Editing a minibinder against the molybdopterin synthase sulfur carrier subunit

The starting design is a helical, 81-residue minibinder modelled against the molybdopterin synthase sulfur carrier subunit from Rhodospirillales.

Starting design: SEAAVRRVERRLERRYPRGDRREGLRRLRRLLRRGRLTAEEQEVLIYRYGIPARRMARVVERYYRGASLEELFEILDEEDE

Target: MMKVTVKLIAMDPFAPPGFDGNGVGAFTLADGASLEDLITQLKLPDGIGEAYMTMLNEDAVPIAGRADVPLSDGDEITVFPAIKGGR

Predicted starting complex, target first:
């Protein structure tokens, strides 16, 4: 098992369970889990068709490549949304 | 790790031939004026046009916290760290 930290940007009112009032949560994953596995576990309120951007530490990770990026203990993941209009 | 992220980045860069960061900033300003910025557009701006992902994230955060276009554009004009 490994532990990672996730920070949600601009999603405080819609944060799923597991996040504090600053949008930060800690999650436990099986060894060898990918960024895609983490994103699926988060159950983000994506709705239909909208994707979220992610950074692993300081590097953006393309949506199509998340399954190819294994996570390590102590990784920090930042998630931020599209701008959908109508703030 | 870093190596895995770079392999994925190289695949995306082959899909999106390199562009000029100044052009990318002009495109981003237009999209912000439109009031809509998709994740695919963000990926193109980051990977083809070289806009730093942390700066993109800050722009999005400030947008949803009610920043004016002028404030968002000021973020875009900041020097890289």
């Amino acid at each position: 098992m490994m532990k990672v930290t996730v920070k949600l940007i601009a999603m405080d009112p819609f944060a799923p369970p597991g996040f504090d009032g600053n949008g930060v949560g800690a999650f436990t994953l099986a060894d060898g889990a990918s960024l895609e596995d983490l994103i699926t576990q988060l159950k983000l309120p994506d709705g239909i068709g909208e994707a979220y951007m992610t950074m692993l530490n300081e590097d953006a990770v393309p949506i199509a490549g998340r399954a190819d990026v294994p996570l390590s203990d102590g990784d920090e993941i930042t998630v931020f949304p599209a701008i959908k209009g109508g703030r | 790790s870093e190596a895995a992220v770079r392999r994925v980045e190289r695949r995306l860069e082959r899909r999106y031939p390199r562009g000029d960061r100044r052009e990318g900033l002009r495109r981003l300003r237009r999209l912000l004026r439109r009031g809509r910025l998709t994740a695919e557009e963000q990926e193109v701006l980051i990977y083809r046009y070289g806009i730093p992902a942390r700066r993109m994230a800050r722009v999005v955060e400030r947008y949803y916290r009610g920043a004016s276009l002028e404030e968002l554009f000021e973020i875009l004009d900041e020097e890289d760290e």

The binder's helix 1 lies against target P62 and its neighbours. Helices 3 and 4 cover a hydrophobic patch formed by target strand residues M53, M55 and F80, and the loop before helix 3 pairs its backbone with target I83 and G85.

All structures and binding effects here are computed predictions, with no experimental measurement behind them. Each variant is made from the template, meaning the best design so far. Residues belong to the binder unless marked as the target's.

1. L32 in helix 2 grazes target I83, and the backbone of loop residue A67 hydrogen-bonds to target R87. On a budget that covers only improved binders, does L32F with A67L qualify? Prediction: It doesn't; binding goes down. F32 rests against target I83, but L67 has no steady contact. The lost hydrogen bond may outweigh the added packing.

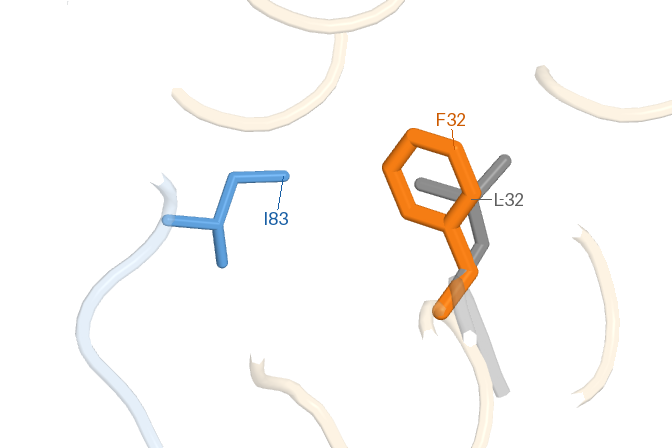
L32F beside target I83, with the old side chain gray, the new one orange and target residues blue. In every panel, a dashed line is a polar contact in that particular model; the discussion ignores those that don't recur across predictions.

2. V8 in helix 1 touches target P62 and G65, while Y63 in helix 4 touches target I83 and R87. Is V8L with Y63L affinity-enhancing, affinity-reducing or neutral? Prediction: Strongly affinity-reducing. L8 keeps only target G65, L63 keeps only target I83, and A39 and Y64 also lose packing. Leucine may be the wrong shape at either site or both.

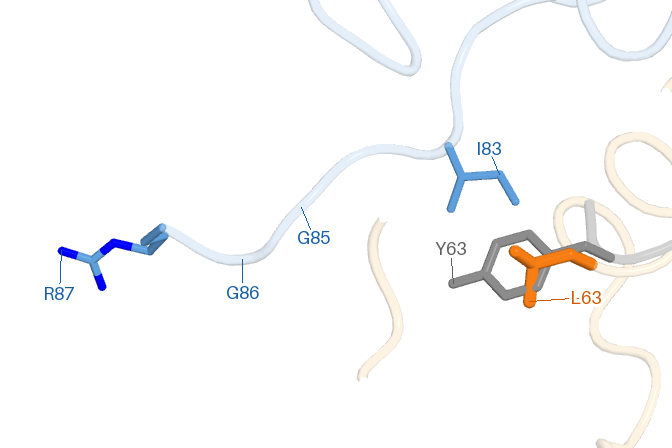
Y63L with target I83, G85, G86 and R87.

3. V5 in helix 1 touches target V61 and V69. Q42 in helix 3 lies on target M53 and F80 and hydrogen-bonds to the backbone of target P81. Is V5R with Q42M expected to increase affinity? Prediction: No; little change is expected. R5 forms a salt bridge with target D59, and M42 covers target M53, F80 and A82. These gains may offset the lost valine packing and glutamine hydrogen bond.

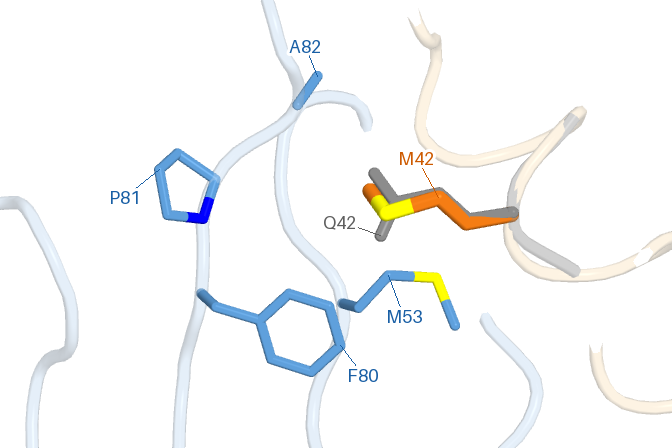
Q42M with target M53, F80, P81 and A82.

4. Q42 still contacts target M53, F80 and P81. Is the Q42W variant a stronger binder than the template? Prediction: No, weaker. W42 keeps only target M53, and E43, A53 and M56 lose packing too. The rigid indole is probably too bulky for this central site.

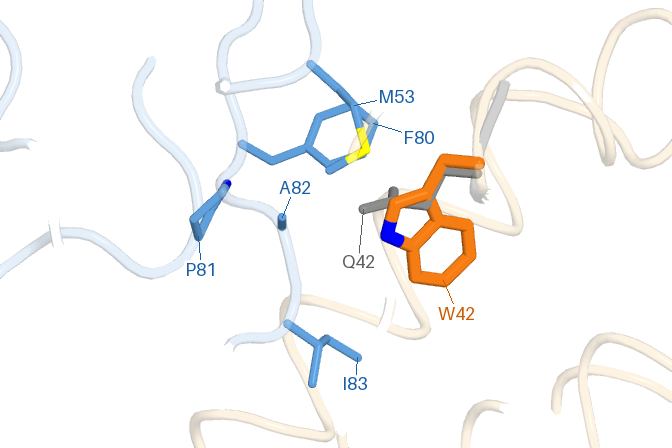
Q42W with target M53, F80 and P81 to I83.

5. R36, in the loop before helix 3, only brushes target I83 and K84. Does R36F earn a place in a budget reserved for better binders? Prediction: It doesn't; binding is flat. F36 merely skims target I83 and G85, so the ring seems to add no useful packing.

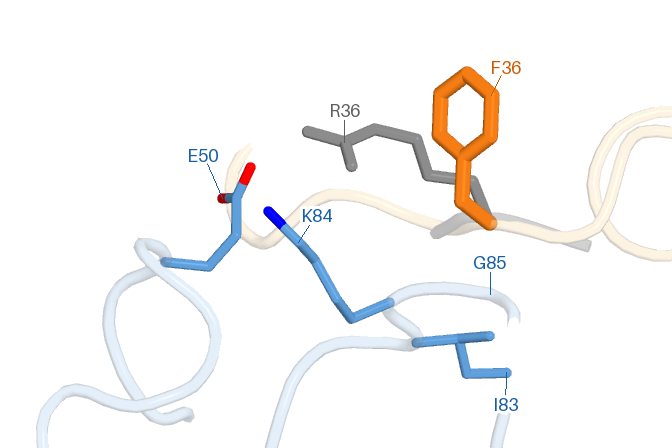
R36F with target E50, I83, K84 and G85.

6. Next to the lightly engaged R36, L37 lies against target I83. In helix 3, A39 touches target A51 and M53, while Y47 touches target A60 and P62 and hydrogen-bonds to the nearby backbone. How should the variant combining R36E, L37A, A39P and Y47E be classified? Prediction: Affinity-reducing. A37 keeps its backbone bond but loses its packing, P39 trades target M53 for A82, and E47 hardly reaches target A60. Helix 1 loses contacts as well. Reduced hydrophobic cover is a plausible cause, though no edit is isolated.

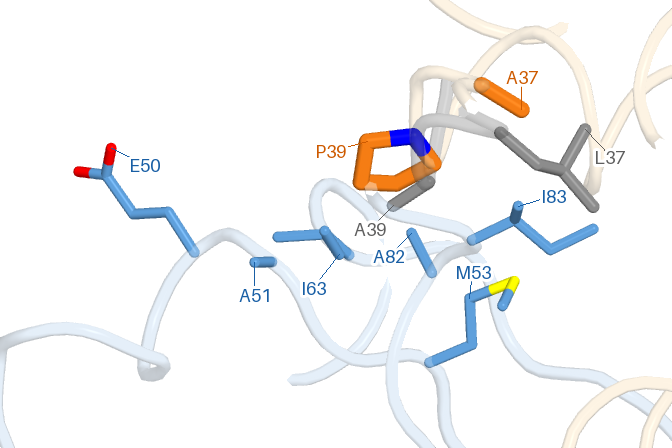
A39P and L37A with target A51, M53, A82 and I83.

7. A39 touches target A51 and M53, and Q42 contacts target M53, F80 and P81. Is A39Y with Q42M expected to increase affinity? Prediction: Yes, an increase is expected, and this becomes the template. Y39 spreads across target E50, A51, Y52, M53 and I63, hydrogen-bonding to the backbone of the last. M42 lies on target M53, F80 and A82, while E43 loses contacts. Since Q42M brings no net gain alongside V5R, the tyrosine's reach may matter more, but neither edit is tested alone.

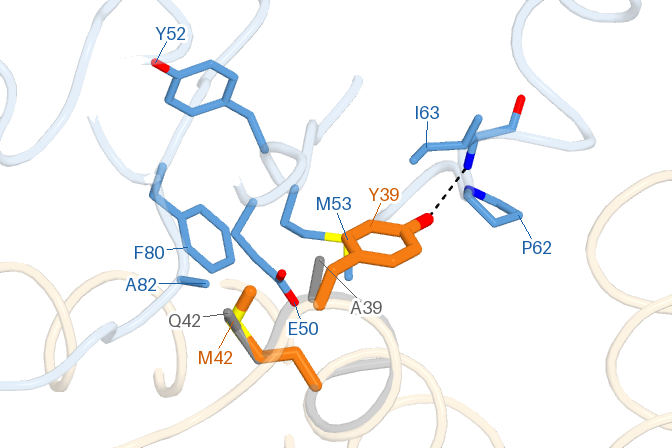
A39Y and Q42M with target Y52, M53, I63, F80 and A82.

8. A57 in helix 4 touches only target F80. Does the A57Q variant bind more strongly than the template? Prediction: Yes, and the edit is carried forward. Q57 reaches target I9, M55, T78 and F80, while R54 gains hydrogen bonds to target T78 and the backbone of target N57. The longer side chain probably fills space over the strands that alanine leaves empty.

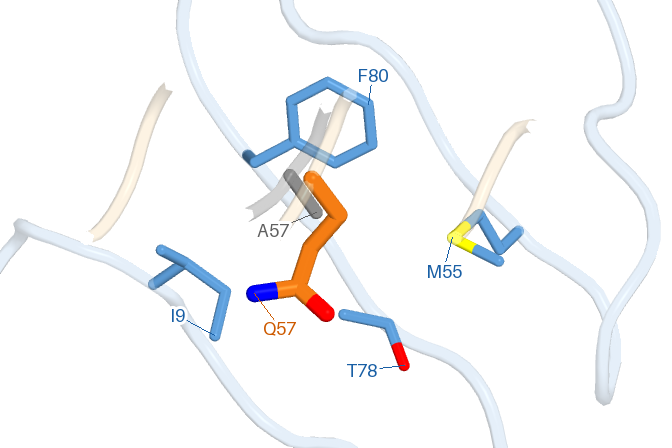
A57Q with target I9, M55, T78 and F80.

9. L45 in helix 3 makes no lasting target contact. If only improvements are worth paying for, does L45H qualify? Prediction: It doesn't; binding is about the same. H45 also stays off the target, and contact shifts elsewhere, including around target E50, bring no apparent benefit.

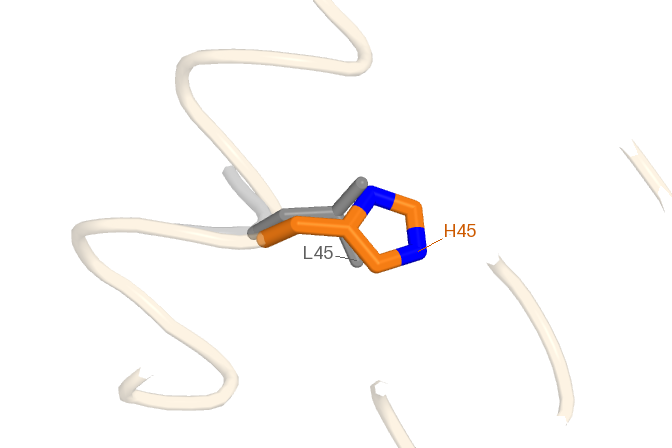
L45H, with no target residue close enough to draw.

10. R11 in helix 1 forms a salt bridge with target D68, and R34 in helix 2 has no steady partner. In helix 4, R54 engages target M55, N57, E58 and T78, and Y63 touches target I83. Do R11L, R34Y, R54H and Y63N together enhance affinity, reduce it or leave it unchanged? Prediction: They reduce it. L11 loses the salt bridge, and H54 only grazes target M55 and E58. N63 still touches target I83, but Y64 loses contacts. Histidine lacks arginine's reach and dependable charge, which may be part of the cause.

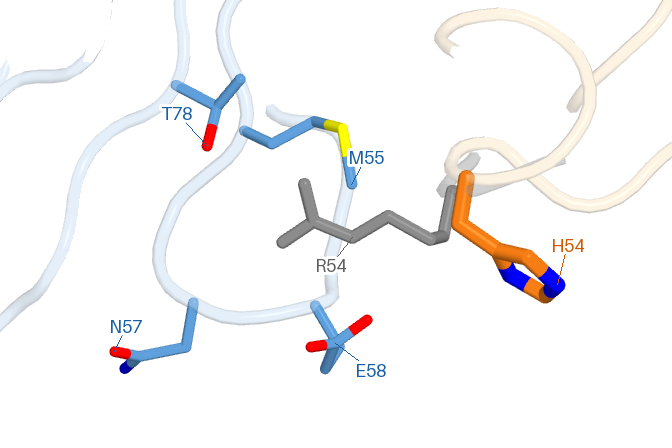
R54H with target M55, N57, E58 and T78.

11. L12 in helix 1 rests on target P62, and V60 in helix 4 nestles among target F80, P81 and I83. Is L12W with V60K expected to raise affinity? Prediction: No; a large decrease is expected. The binder cannot be placed reliably, so its new contacts are unknown. Burying lysine's charge in a hydrophobic site could be responsible, as could tryptophan's bulk.

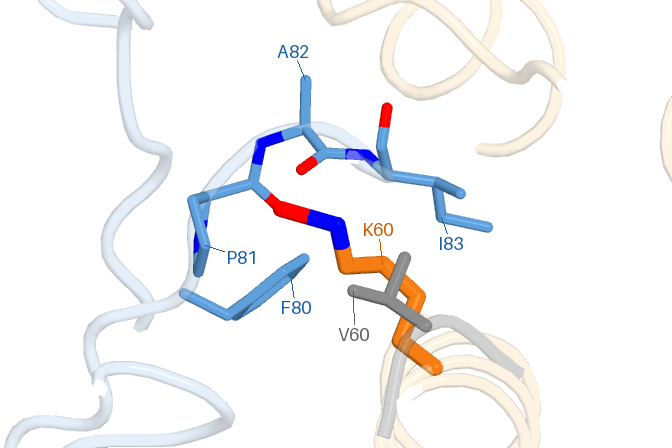
V60K with target F80, P81, A82 and I83.

12. R11 pairs with target D68, R33 in helix 2 has no steady contact, loop residue T38 brushes target A82, and A53 in helix 4 touches target M55 and A60. Is the variant with R11M, R33P, T38F and A53L stronger than the template? Prediction: No, far weaker. F38 reaches target E50 and K84, and L53 adds target D59 and F80, but the salt bridge goes and both R54 and Q57 lose target T78. Leucine may crowd its neighbours, or proline may disturb helix 2.

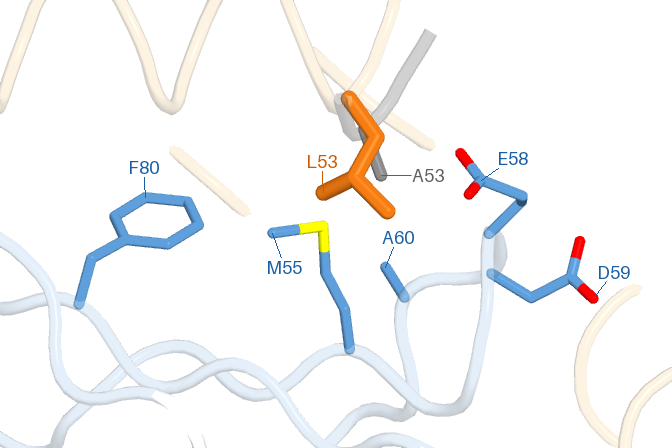
A53L with target M55, E58, D59, A60 and F80.

13. E2, at the start of helix 1, has no steady target contact. Does E2P merit a budget meant for gains in binding? Prediction: It doesn't; binding is flat. P2 is equally uninvolved, and proline is often tolerated in a helix's first turn.

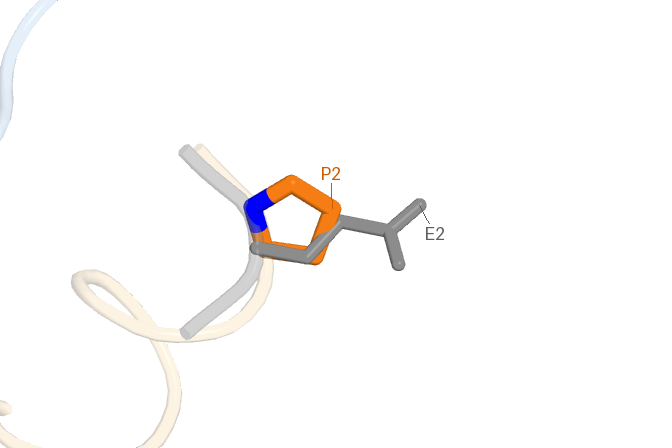
E2P, with no target residue close enough to draw.

14. L32 grazes target I83, and Y63 sits against it. How does L32I with Y63L classify? Prediction: Affinity-reducing. L63 keeps target I83, I32 has no steady contact, and the distant Y47 and Q57 lose packing. Changes at this end may alter how the whole binder sits.

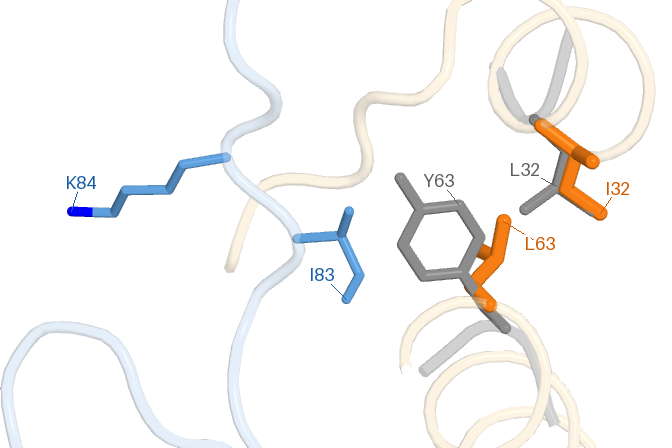
Y63L and L32I with target I83 and K84.

15. R36 skims target I83, K84 and G85, while L45 stays off the target. Should R36M with L45H increase affinity? Prediction: Yes, an increase is expected, and both edits enter the template. M36 settles against target K84, and H45 makes no steady contact. L45H alone is neutral on the same template, which points to R36M, by itself or in combination. Flexible, uncharged methionine may lie along the lysine in a way that arginine, glutamate and phenylalanine do not.

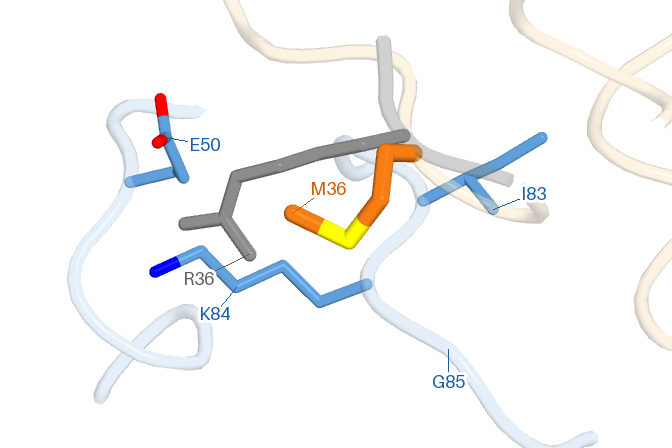
R36M with target E50, I83, K84 and G85.

16. L32 lightly touches target I83, and E43 in helix 3 brushes target M53 and P62. Is L32W with E43I a stronger binder than the template? Prediction: No, far weaker. I43 meets target M53, but W32 finds no steady partner and the binder shifts. V5 and V8 lose target P62, and G35 loses its backbone bond to target G85. Either new shape could be forcing the move.

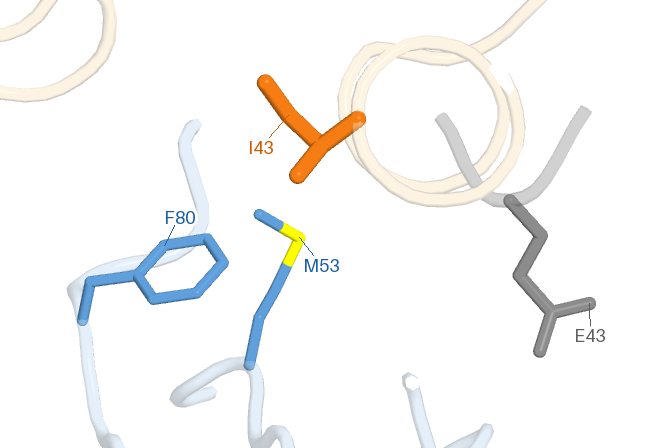
E43I with target M53 and F80, the old binder laid onto the new pose.

17. E9 and E13 in helix 1 have no steady contacts in the template. Y47 touches target A60 and P62, hydrogen-bonding to the former's backbone, and loop residue S68 grazes target R87. With funds only for improvements, does the combination of E9Y, E13R, Y47F and S68P qualify? Prediction: It qualifies; binding goes up, and this becomes the template. F47 keeps the ring packing, while Y9 rests on target A60 and takes over the hydrogen bond. R13 and P68 make no steady contact. The new ring and reduced negative charge near target D59 may both help, though the edits cannot be separated.

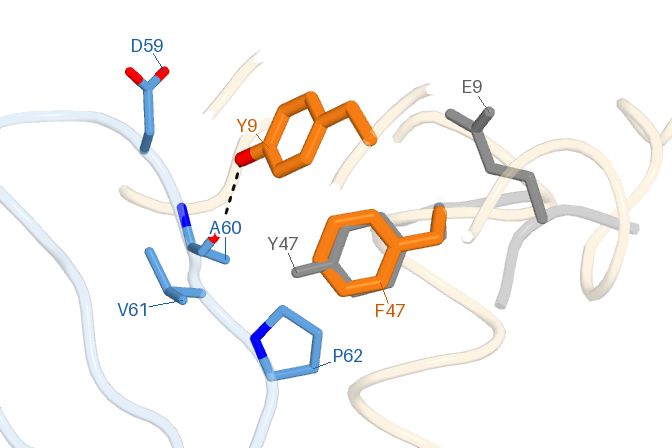
Y47F and E9Y with target D59, A60, V61 and P62.

18. V8 touches target P62 and G65, and F47 touches target A60 and P62. A53 meets target M55 and A60, and Q57 meets target I9, T78 and F80. Is the variant with V8L, F47L, A53E and Q57I enhancing, reducing or neutral? Prediction: Strongly affinity-reducing. L8 loses target P62, L47 disengages, and I57 touches only target M55 and F80. E53 brings a negative charge close to target D59. Lost packing and repulsion probably compound each other.

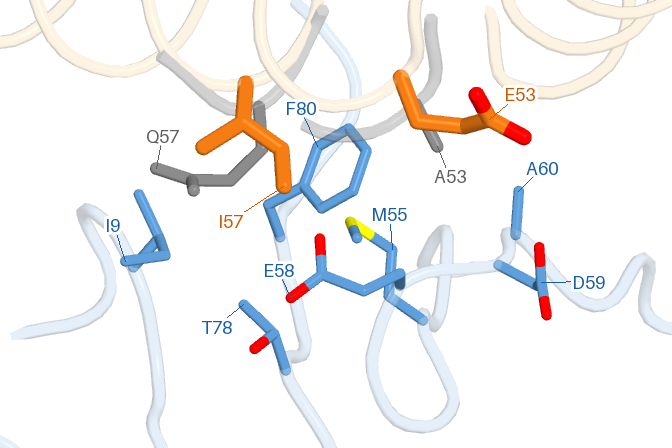
Q57I and A53E with target I9, M55, D59, T78 and F80.

19. R11 still forms its salt bridge with target D68. Is R11Q expected to increase affinity? Prediction: No; little change is expected. Q11 has no steady contact, and A4 loses target V69. The salt bridge seems dispensable, so its loss probably does not explain variants 6, 10 and 12.

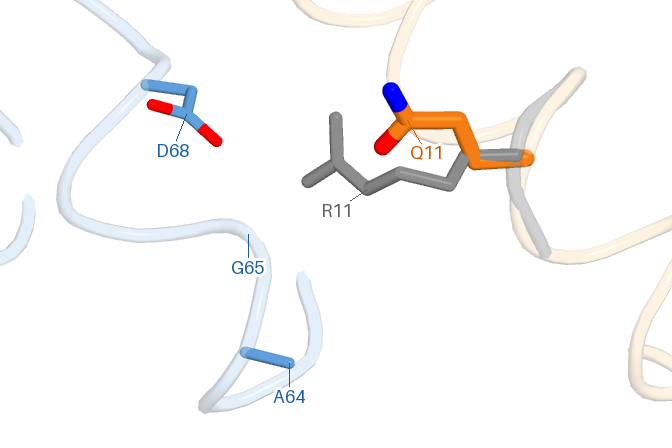
R11Q with target A64, G65 and D68.

The best design overall is variant 17, which carries E9Y, E13R, R36M, A39Y, Q42M, L45H, Y47F, A57Q and S68P. It is predicted to bind far better than the starting design, and its interface is modelled with confidence.

Final design: SEAAVRRVYRRLRRRYPRGDRREGLRRLRRLLRRGMLTYEEMEVHIFRYGIPARRMQRVVERYYRGAPLEELFEILDEEDE

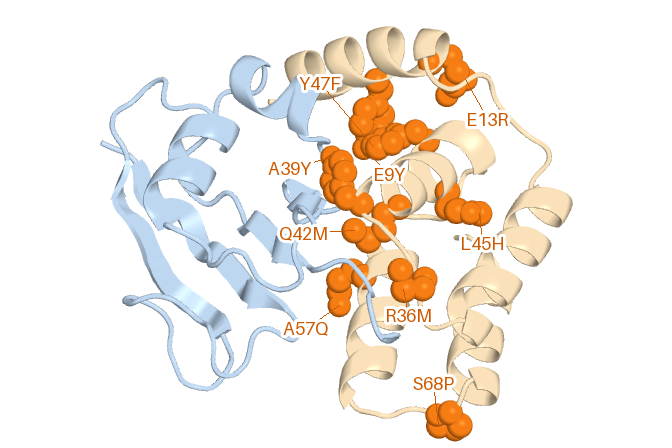
The final complex, with the target pale blue, the binder pale orange and side chains that differ from the start as orange spheres.

What does this target want from a binder? The predictions favor close, mostly hydrophobic cover of target M53, M55 and F80, with tyrosine at binder position 39, flexible methionine at 42, glutamine at 57, and compact A53 and V60. Around target A60 and P62, they favor valine at 8 and aromatic rings at 9 and 47, with a hydroxyl to bond to the target's backbone. Along target P81 to G85, they favor backbone pairing by G35 and L37, methionine at 36, and the rings of Y63 and Y64. R54 supplies a long, positive side chain for target E58. Many of these preferences rest on combined edits, while single edits at 2, 11 and 45 make little difference.

The predictions disfavor tryptophan at 42 and, less certainly because other edits come along, lysine at 60, larger or acidic residues at 53, added bulk at 8 or 12, replacement of L32, and loss of the ring at 47 or 63.